The target was single-stranded DNA-binding protein from Nocardioides.

Target sequence: MKTGKEPDKTEDTTVVVNEVRLQGRLSRDPESRTLPSGDEMWTFLLVVPRPPGGRSRQSVDAIDCVVWGGRVRASVAGWAADDVVEVSGPLRKRFFQGGSGAASRVEVEVTAGRMVKRAAARREASA

Starting binder sequence: QQVTRRELDEYRRIIQEAARNTRSPAARRFADRVERTMLEAYRNGDADSFWVFYLMEQLNDYFSR

Every structure and outcome described here came from a computational prediction, and none was measured in a laboratory.

The first step made D48E and F50Q in the starting design, the initial parent, and predicted binding was weaker. In the parent, loop residue Asp48 formed a salt bridge with target Arg33, and Phe50 in helix 3 lay against target Arg105. The variant could not be placed reliably on the target, so its contacts were unknown, and the loss could not be divided between the longer acid and the missing ring.

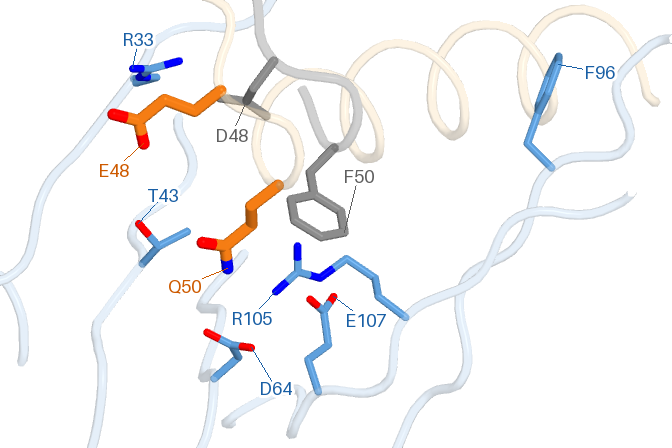
F50Q and D48E near target Arg33, Asp64, Arg105 and Glu107, with old side chains in gray, new ones in orange and target residues in blue. Only one of the repeated predictions is pictured each time, with dashes for its possible hydrogen bonds; some don't hold up in repeat predictions, and the text doesn't count them.

Step 2 combined Y11F, F30Y, R33T and E57Q, giving a poorer predicted binder. Three polar contacts were at stake: binder Tyr11 and Arg33 had hydrogen-bonded to the backbone of target Gln97 and Pro36, respectively, and binder Glu57 had paired with target Arg94. Binder Phe30 had also rested on that proline. Losing several polar groups together may have been costly, but the new binding arrangement was too uncertain to tell.

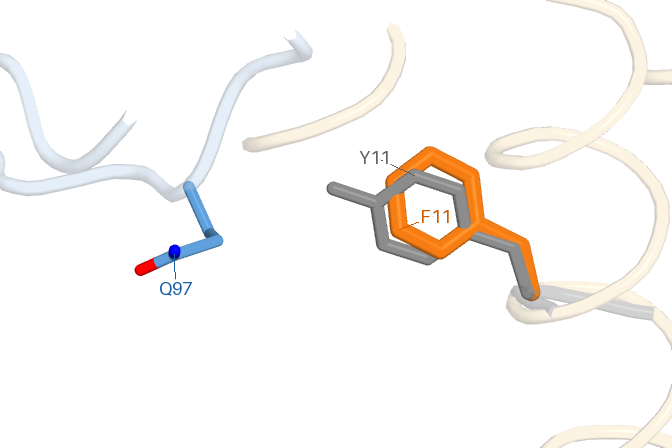
Y11F beside target Gln97, with the variant superimposed on the parent's pose.

In step 3, E7V, F30I, F50W and Y54H together brought a predicted loss. Binder Tyr54 had nestled among target Met41, Trp68, Arg94 and Glu107, hydrogen-bonding to the glutamate, and a smaller histidine might not span that site. Binder Glu7, Phe30 and Phe50 had contacted target Gly99, Pro36 and Arg105, respectively. With four edits and no dependable model of the complex, none could be singled out.

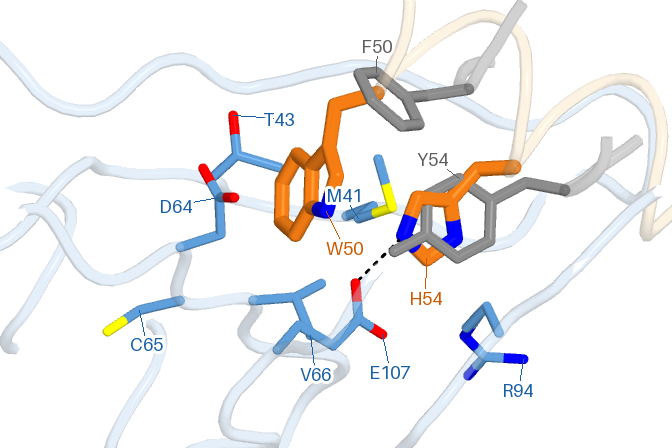
Y54H and F50W among target Met41, Asp64, Val66, Arg94 and Glu107.

Step 4 made L55R alone, and predicted affinity fell sharply. Leu55, in helix 3 of the binder, had made a nonpolar contact with target Pro36. A long, charged arginine was probably a poor partner for the proline ring, although the prediction did not establish where the new side chain went.

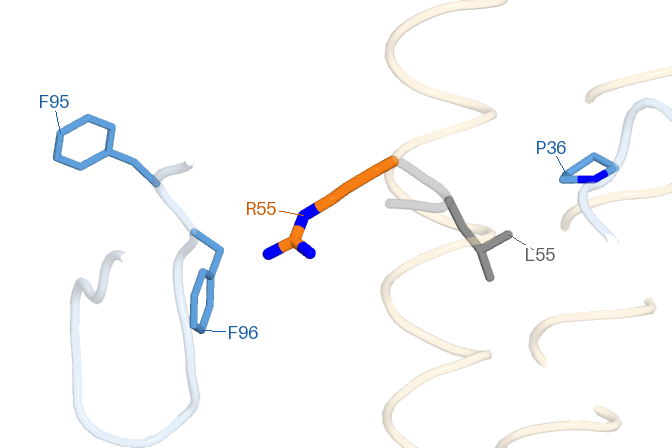
L55R with target Pro36, Phe95 and Phe96, the variant overlaid on the parent's pose.

E57I, in step 5, gave a large predicted loss. Isoleucine could not reproduce the salt bridge from helix 3 residue Glu57 to target Arg94, and the variant had no well-defined placement. The lost charge may have mattered, as may the branching of isoleucine close to the backbone, which is awkward in a helix. The starting design remained the parent.

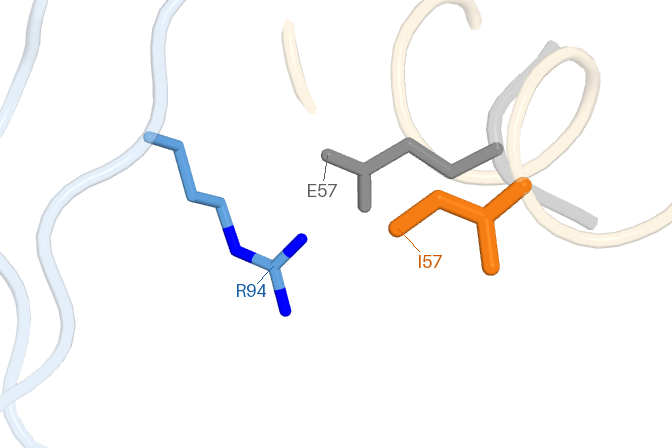
E57I next to target Arg94, with the variant aligned to the parent's pose.

Step 6 introduced Q58D, and predicted binding was stronger. Gln58 in helix 3 had simply leaned on target Leu35. The shorter aspartate kept that contact and hydrogen-bonded to both the backbone and side chain of target Ser37. Elsewhere, binder Phe30 reached that serine and binder Phe50 reached target Glu107. The new hydrogen bonds apparently outweighed any repulsion from nearby target Asp39, and Q58D was carried forward.

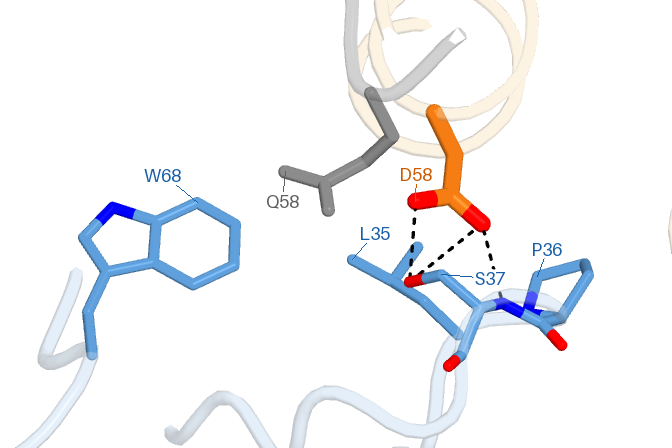
Q58D beside target Leu35, Pro36, Ser37 and Trp68.

With D46R in step 7, predicted affinity rose. Asp46, in the loop before helix 3, had only grazed target Arg33 in the parent. Arg46 formed a salt bridge with target Glu31 and a backbone hydrogen bond to target Arg33, which plausibly repaid the cost of bringing two arginines close. Binder Met56 also met target Phe96, while binder Phe50 left target Glu107. This variant became the parent.

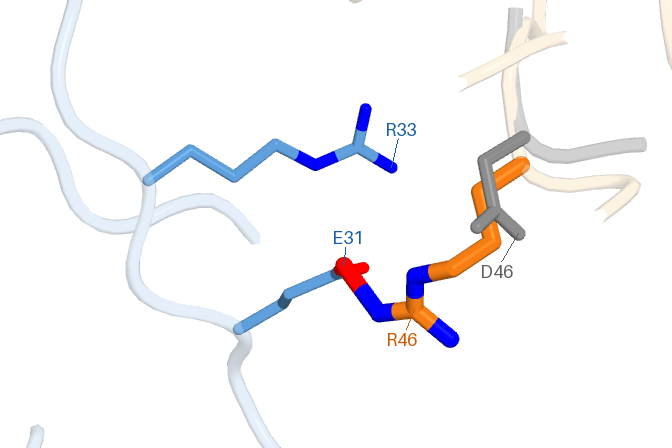
D46R with target Glu31 and Arg33.

Step 8 paired F50R with F53Y and produced a much poorer predicted binder. In helix 3, Arg50 replaced the phenyl ring's contacts with target Asp64 and Arg105 by salt bridges to target Asp64 and Glu107, though it sat near the positive charge of Arg105. Binder Phe53 had been surrounded by target Arg94, Phe95, Phe96, Ala103 and Arg105, whereas Tyr53 retained only Phe96. That site may have had no room for an added hydroxyl.

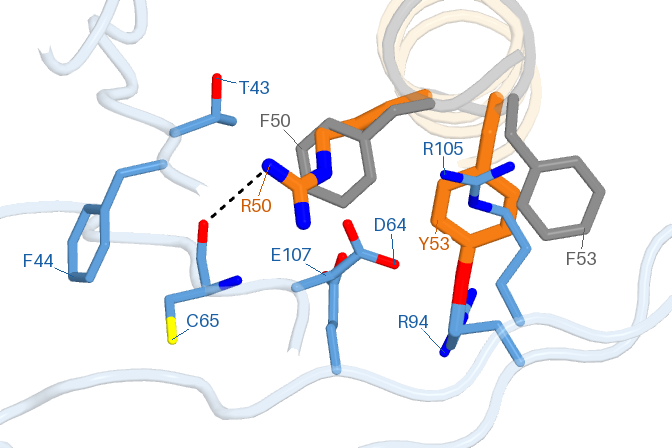
F50R and F53Y near target Asp64, Arg94, Arg105 and Glu107.

Step 9 made F50R by itself, for a predicted loss. Binder Arg50 lay against target Thr43, formed a salt bridge with target Asp64 and hydrogen-bonded to the backbone of target Cys65. In this parent, those contacts seemingly did not make up for the ring's packing against target Arg105. The loss was smaller than in step 8, suggesting that F53Y had done additional harm there. Neither variant was kept.

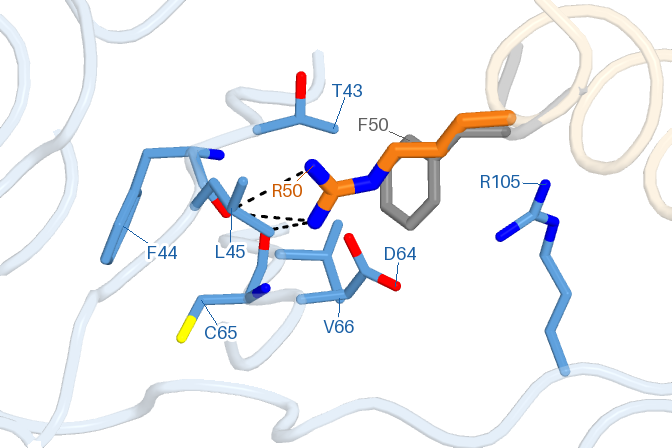
F50R among target Thr43, Asp64, Cys65 and Arg105.

Step 10 changed helix 2 with F30L, and predicted binding weakened. Leu30 touched target Pro36 and Ser37 just as Phe30 had, so the contacts did not explain the result. A broad, flat ring may simply have covered this target loop better than leucine did.

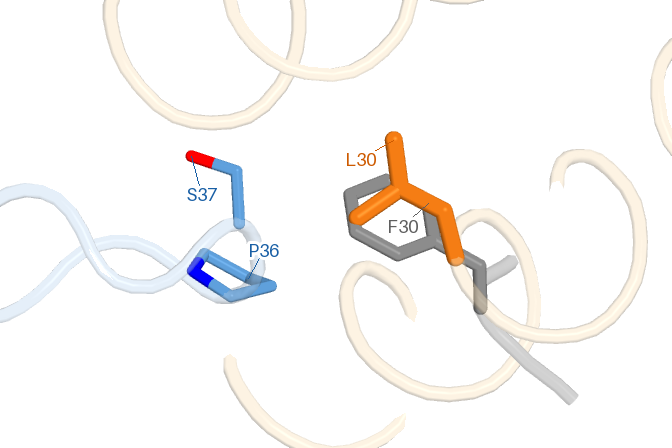
F30L against target Pro36 and Ser37.

D48H followed in step 11, and predicted affinity fell. The binder's loop gave up its salt bridge to target Arg33, leaving a histidine that only brushed target Arg28 and Arg33. A new contact between binder Ile14 and target Phe96 did not compensate. The result suggested that a negative charge at position 48 was useful, and Asp48 stayed.

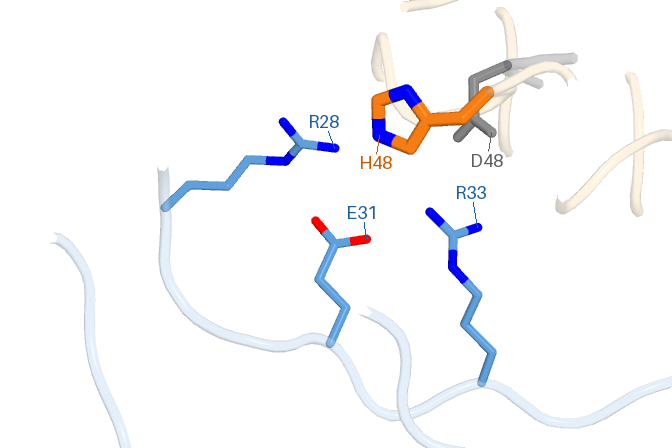
D48H with target Arg28, Glu31 and Arg33.

Step 12, E10R, left predicted binding about the same. Glu10 in helix 1 had rested against target Gly99, and arginine kept that contact while adding a hydrogen bond to the glycine's backbone. A bond between a flexible side chain and a glycine-rich loop may have been worth little. The edit was not adopted.

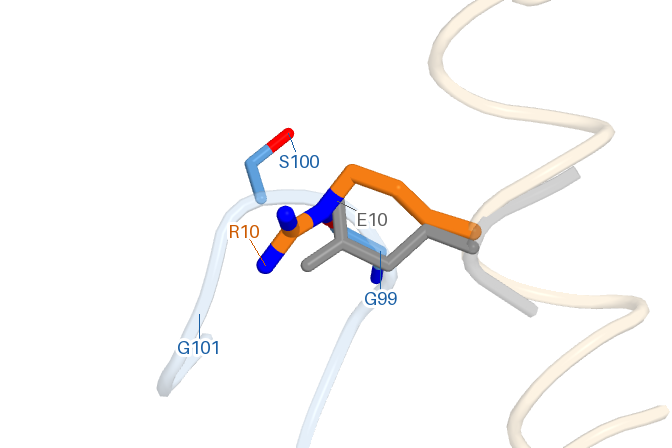
E10R near target Gly99, Ser100 and Gly101.

In step 13, I14V made no clear difference to predicted affinity. Neither residue at this helix 1 position contacted the target consistently. Binder Glu10 lost its contact with target Gly99, and binder Tyr11 and Met56 lost theirs with target Phe96, which suggested that these contributed little in this parent. Ile14 was retained.

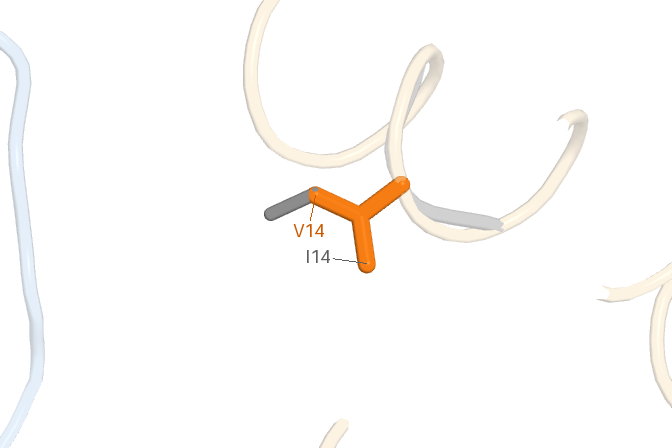
I14V with the parent superimposed on the new pose and no target residue near enough to draw.

Step 14 made S49E, with predicted binding essentially unchanged. Ser49, at the start of helix 3, had hydrogen-bonded to target Arg105. Glutamate made only glancing contact with that arginine and formed no salt bridge, despite the opposite charges. The serine's bond therefore looked dispensable, but the parent stayed as it was.

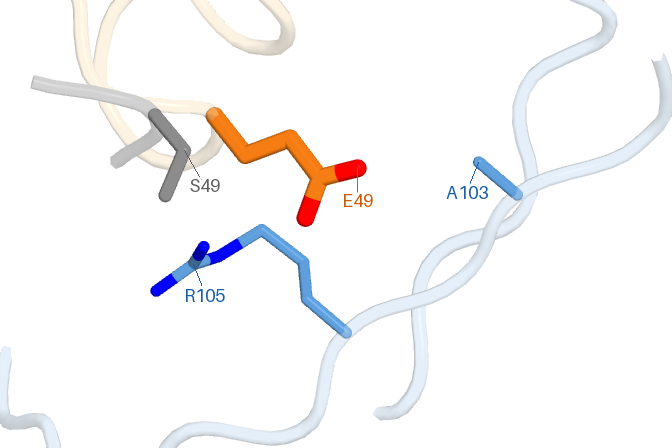
S49E beside target Ala103 and Arg105.

Step 15 combined E57L and N60Q for a predicted gain. In helix 3, Leu57 exchanged the salt bridge with target Arg94 for packing against target Arg94 and Phe96. Binder Asn60 had scarcely reached Phe96, but the longer Gln60 lay against it and hydrogen-bonded to the backbone of target Phe95. Binder Ile14 and Phe50 gained contacts with target Phe96 and Val66, respectively, while binder Tyr54 left target Arg94.

Better coverage of this aromatic strand probably helped, although neither edit was tested alone. The Glu57 salt bridge was evidently not essential here, and the contrast with E57I could have reflected side-chain shape, the accompanying glutamine or the different parent. Both edits were carried forward.

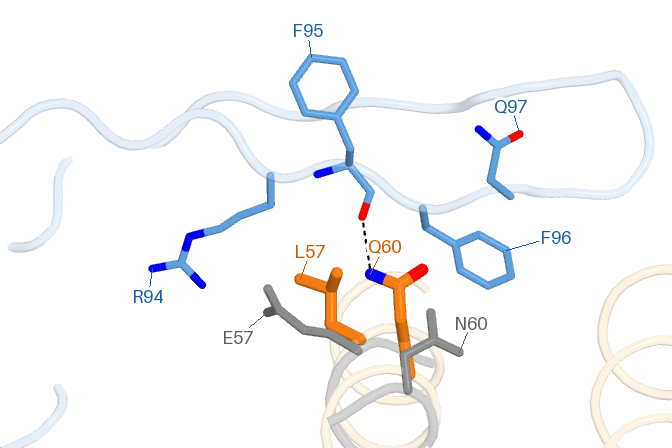
E57L and N60Q along target Arg94, Phe95, Phe96 and Gln97.

Step 16 restored the original loop residue with R46D, and predicted binding was far weaker. Asp46 held no consistent target contact, so both the salt bridge to target Glu31 and the backbone hydrogen bond to target Arg33 disappeared. Binder Phe50 also lost target Thr43, although binder Tyr54 regained target Arg94. Together with step 7, this supported having a long, positive side chain facing Glu31, and Arg46 was kept.

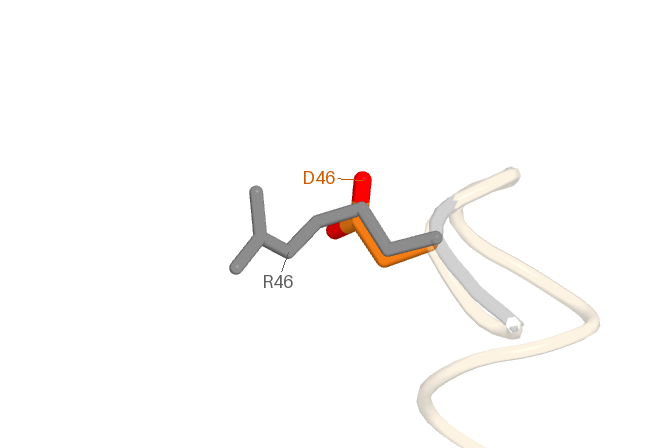
R46D with the parent overlaid on the new pose and no target residue within drawing range.

Step 17 made Y11G, A18R, A27K and F50R, yielding a better predicted binder. Ala18 in helix 1 had made no lasting target contact, whereas Arg18 lay against target Phe96 and hydrogen-bonded to the backbone of target Gln97. Binder positions 11 and 27 had no consistent contact before or after. Arg50 kept the phenylalanine's packing with target Thr43, Asp64 and Arg105, lost target Val66, and formed salt bridges with target Asp64 and Glu107 despite the nearby charge of Arg105. Binder Phe53 lost touch with target Phe96.

All four edits entered the parent, and none could be credited individually. F50R had been unfavorable alone in step 9, and the same two salt bridges had accompanied a large loss in step 8. Arg50 may have suited the changed surroundings, or the other edits may have offset its cost.

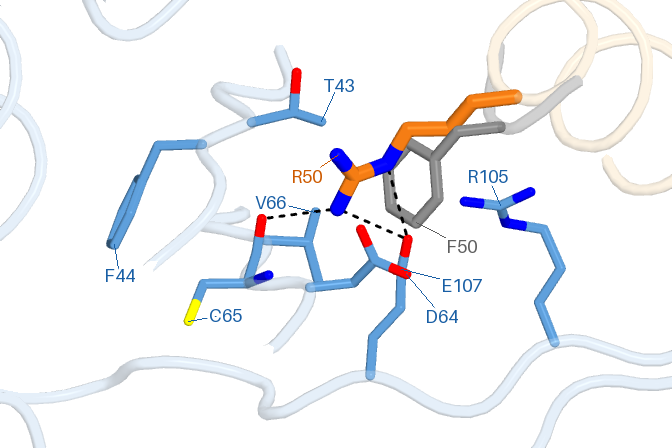
F50R with target Thr43, Asp64, Val66, Arg105 and Glu107.

Step 18 combined D48T, R50N, F53W and Q60M, and predicted affinity fell steeply. Binder Thr48 lost the salt bridge to target Arg33, and Asn50 lost those to target Asp64 and Glu107. Binder Met60 kept neither the hydrogen bonds to the backbone of target Phe95 and Gln97 nor the contact with target Phe96, and binder Arg18 disengaged too. Binder Trp53 touched more of the target than Phe53 had, and binder Ser49 and Tyr54 picked up target Arg105 and Arg94, though Tyr54 stopped packing against target Glu107. The lost polar contacts probably outweighed these additions, and the edits were discarded.

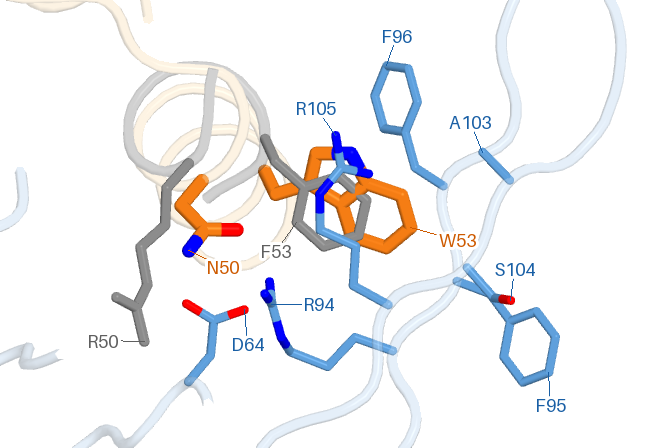
F53W and R50N near target Asp64, Arg94, Phe95, Phe96 and Arg105.

The best design overall was the one from step 17, which carried Y11G, A18R, A27K, D46R, F50R, E57L, Q58D and N60Q. It was a far better predicted binder than the start, and its interface was modelled with confidence.

Final binder sequence: QQVTRRELDEGRRIIQERARNTRSPAKRRFADRVERTMLEAYRNGRADSRWVFYLMLDLQDYFSR

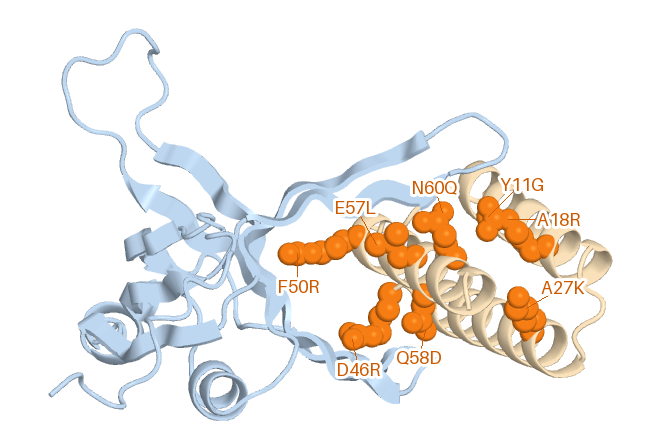
The whole final complex, with the target in pale blue, the binder in pale orange and side chains that differ from the start as orange spheres.

Overall, the predictions favored an interface carried by binder helix 3 and the loop before it. The clearest evidence, from single edits, supported a long cation at position 46 for target Glu31, an aspartate at 48 for target Arg33, and a short hydrogen-bond acceptor at 58 for target Ser37. Over target Pro36, they favored nonpolar cover from binder Phe30 and Leu55. Binder Trp51, Phe53 and Tyr54 supplied aromatic packing across the target's strands, although Trp51 was never varied and the other two changed only in combinations.

With less certainty, the predictions favored surrounding target Phe96 with a leucine at binder position 57 and long hydrogen-bond donors at 18 and 60 that reached the neighboring target backbone. Position 50 accommodated phenylalanine or, in one combination, arginine. The changes to avoid were an aspartate at 46, a histidine at 48, an arginine at 55, an isoleucine at 57, a leucine at 30 and probably anything larger than phenylalanine at 53. An extra salt bridge or hydrogen bond did not by itself ensure stronger predicted binding, particularly when it displaced existing packing.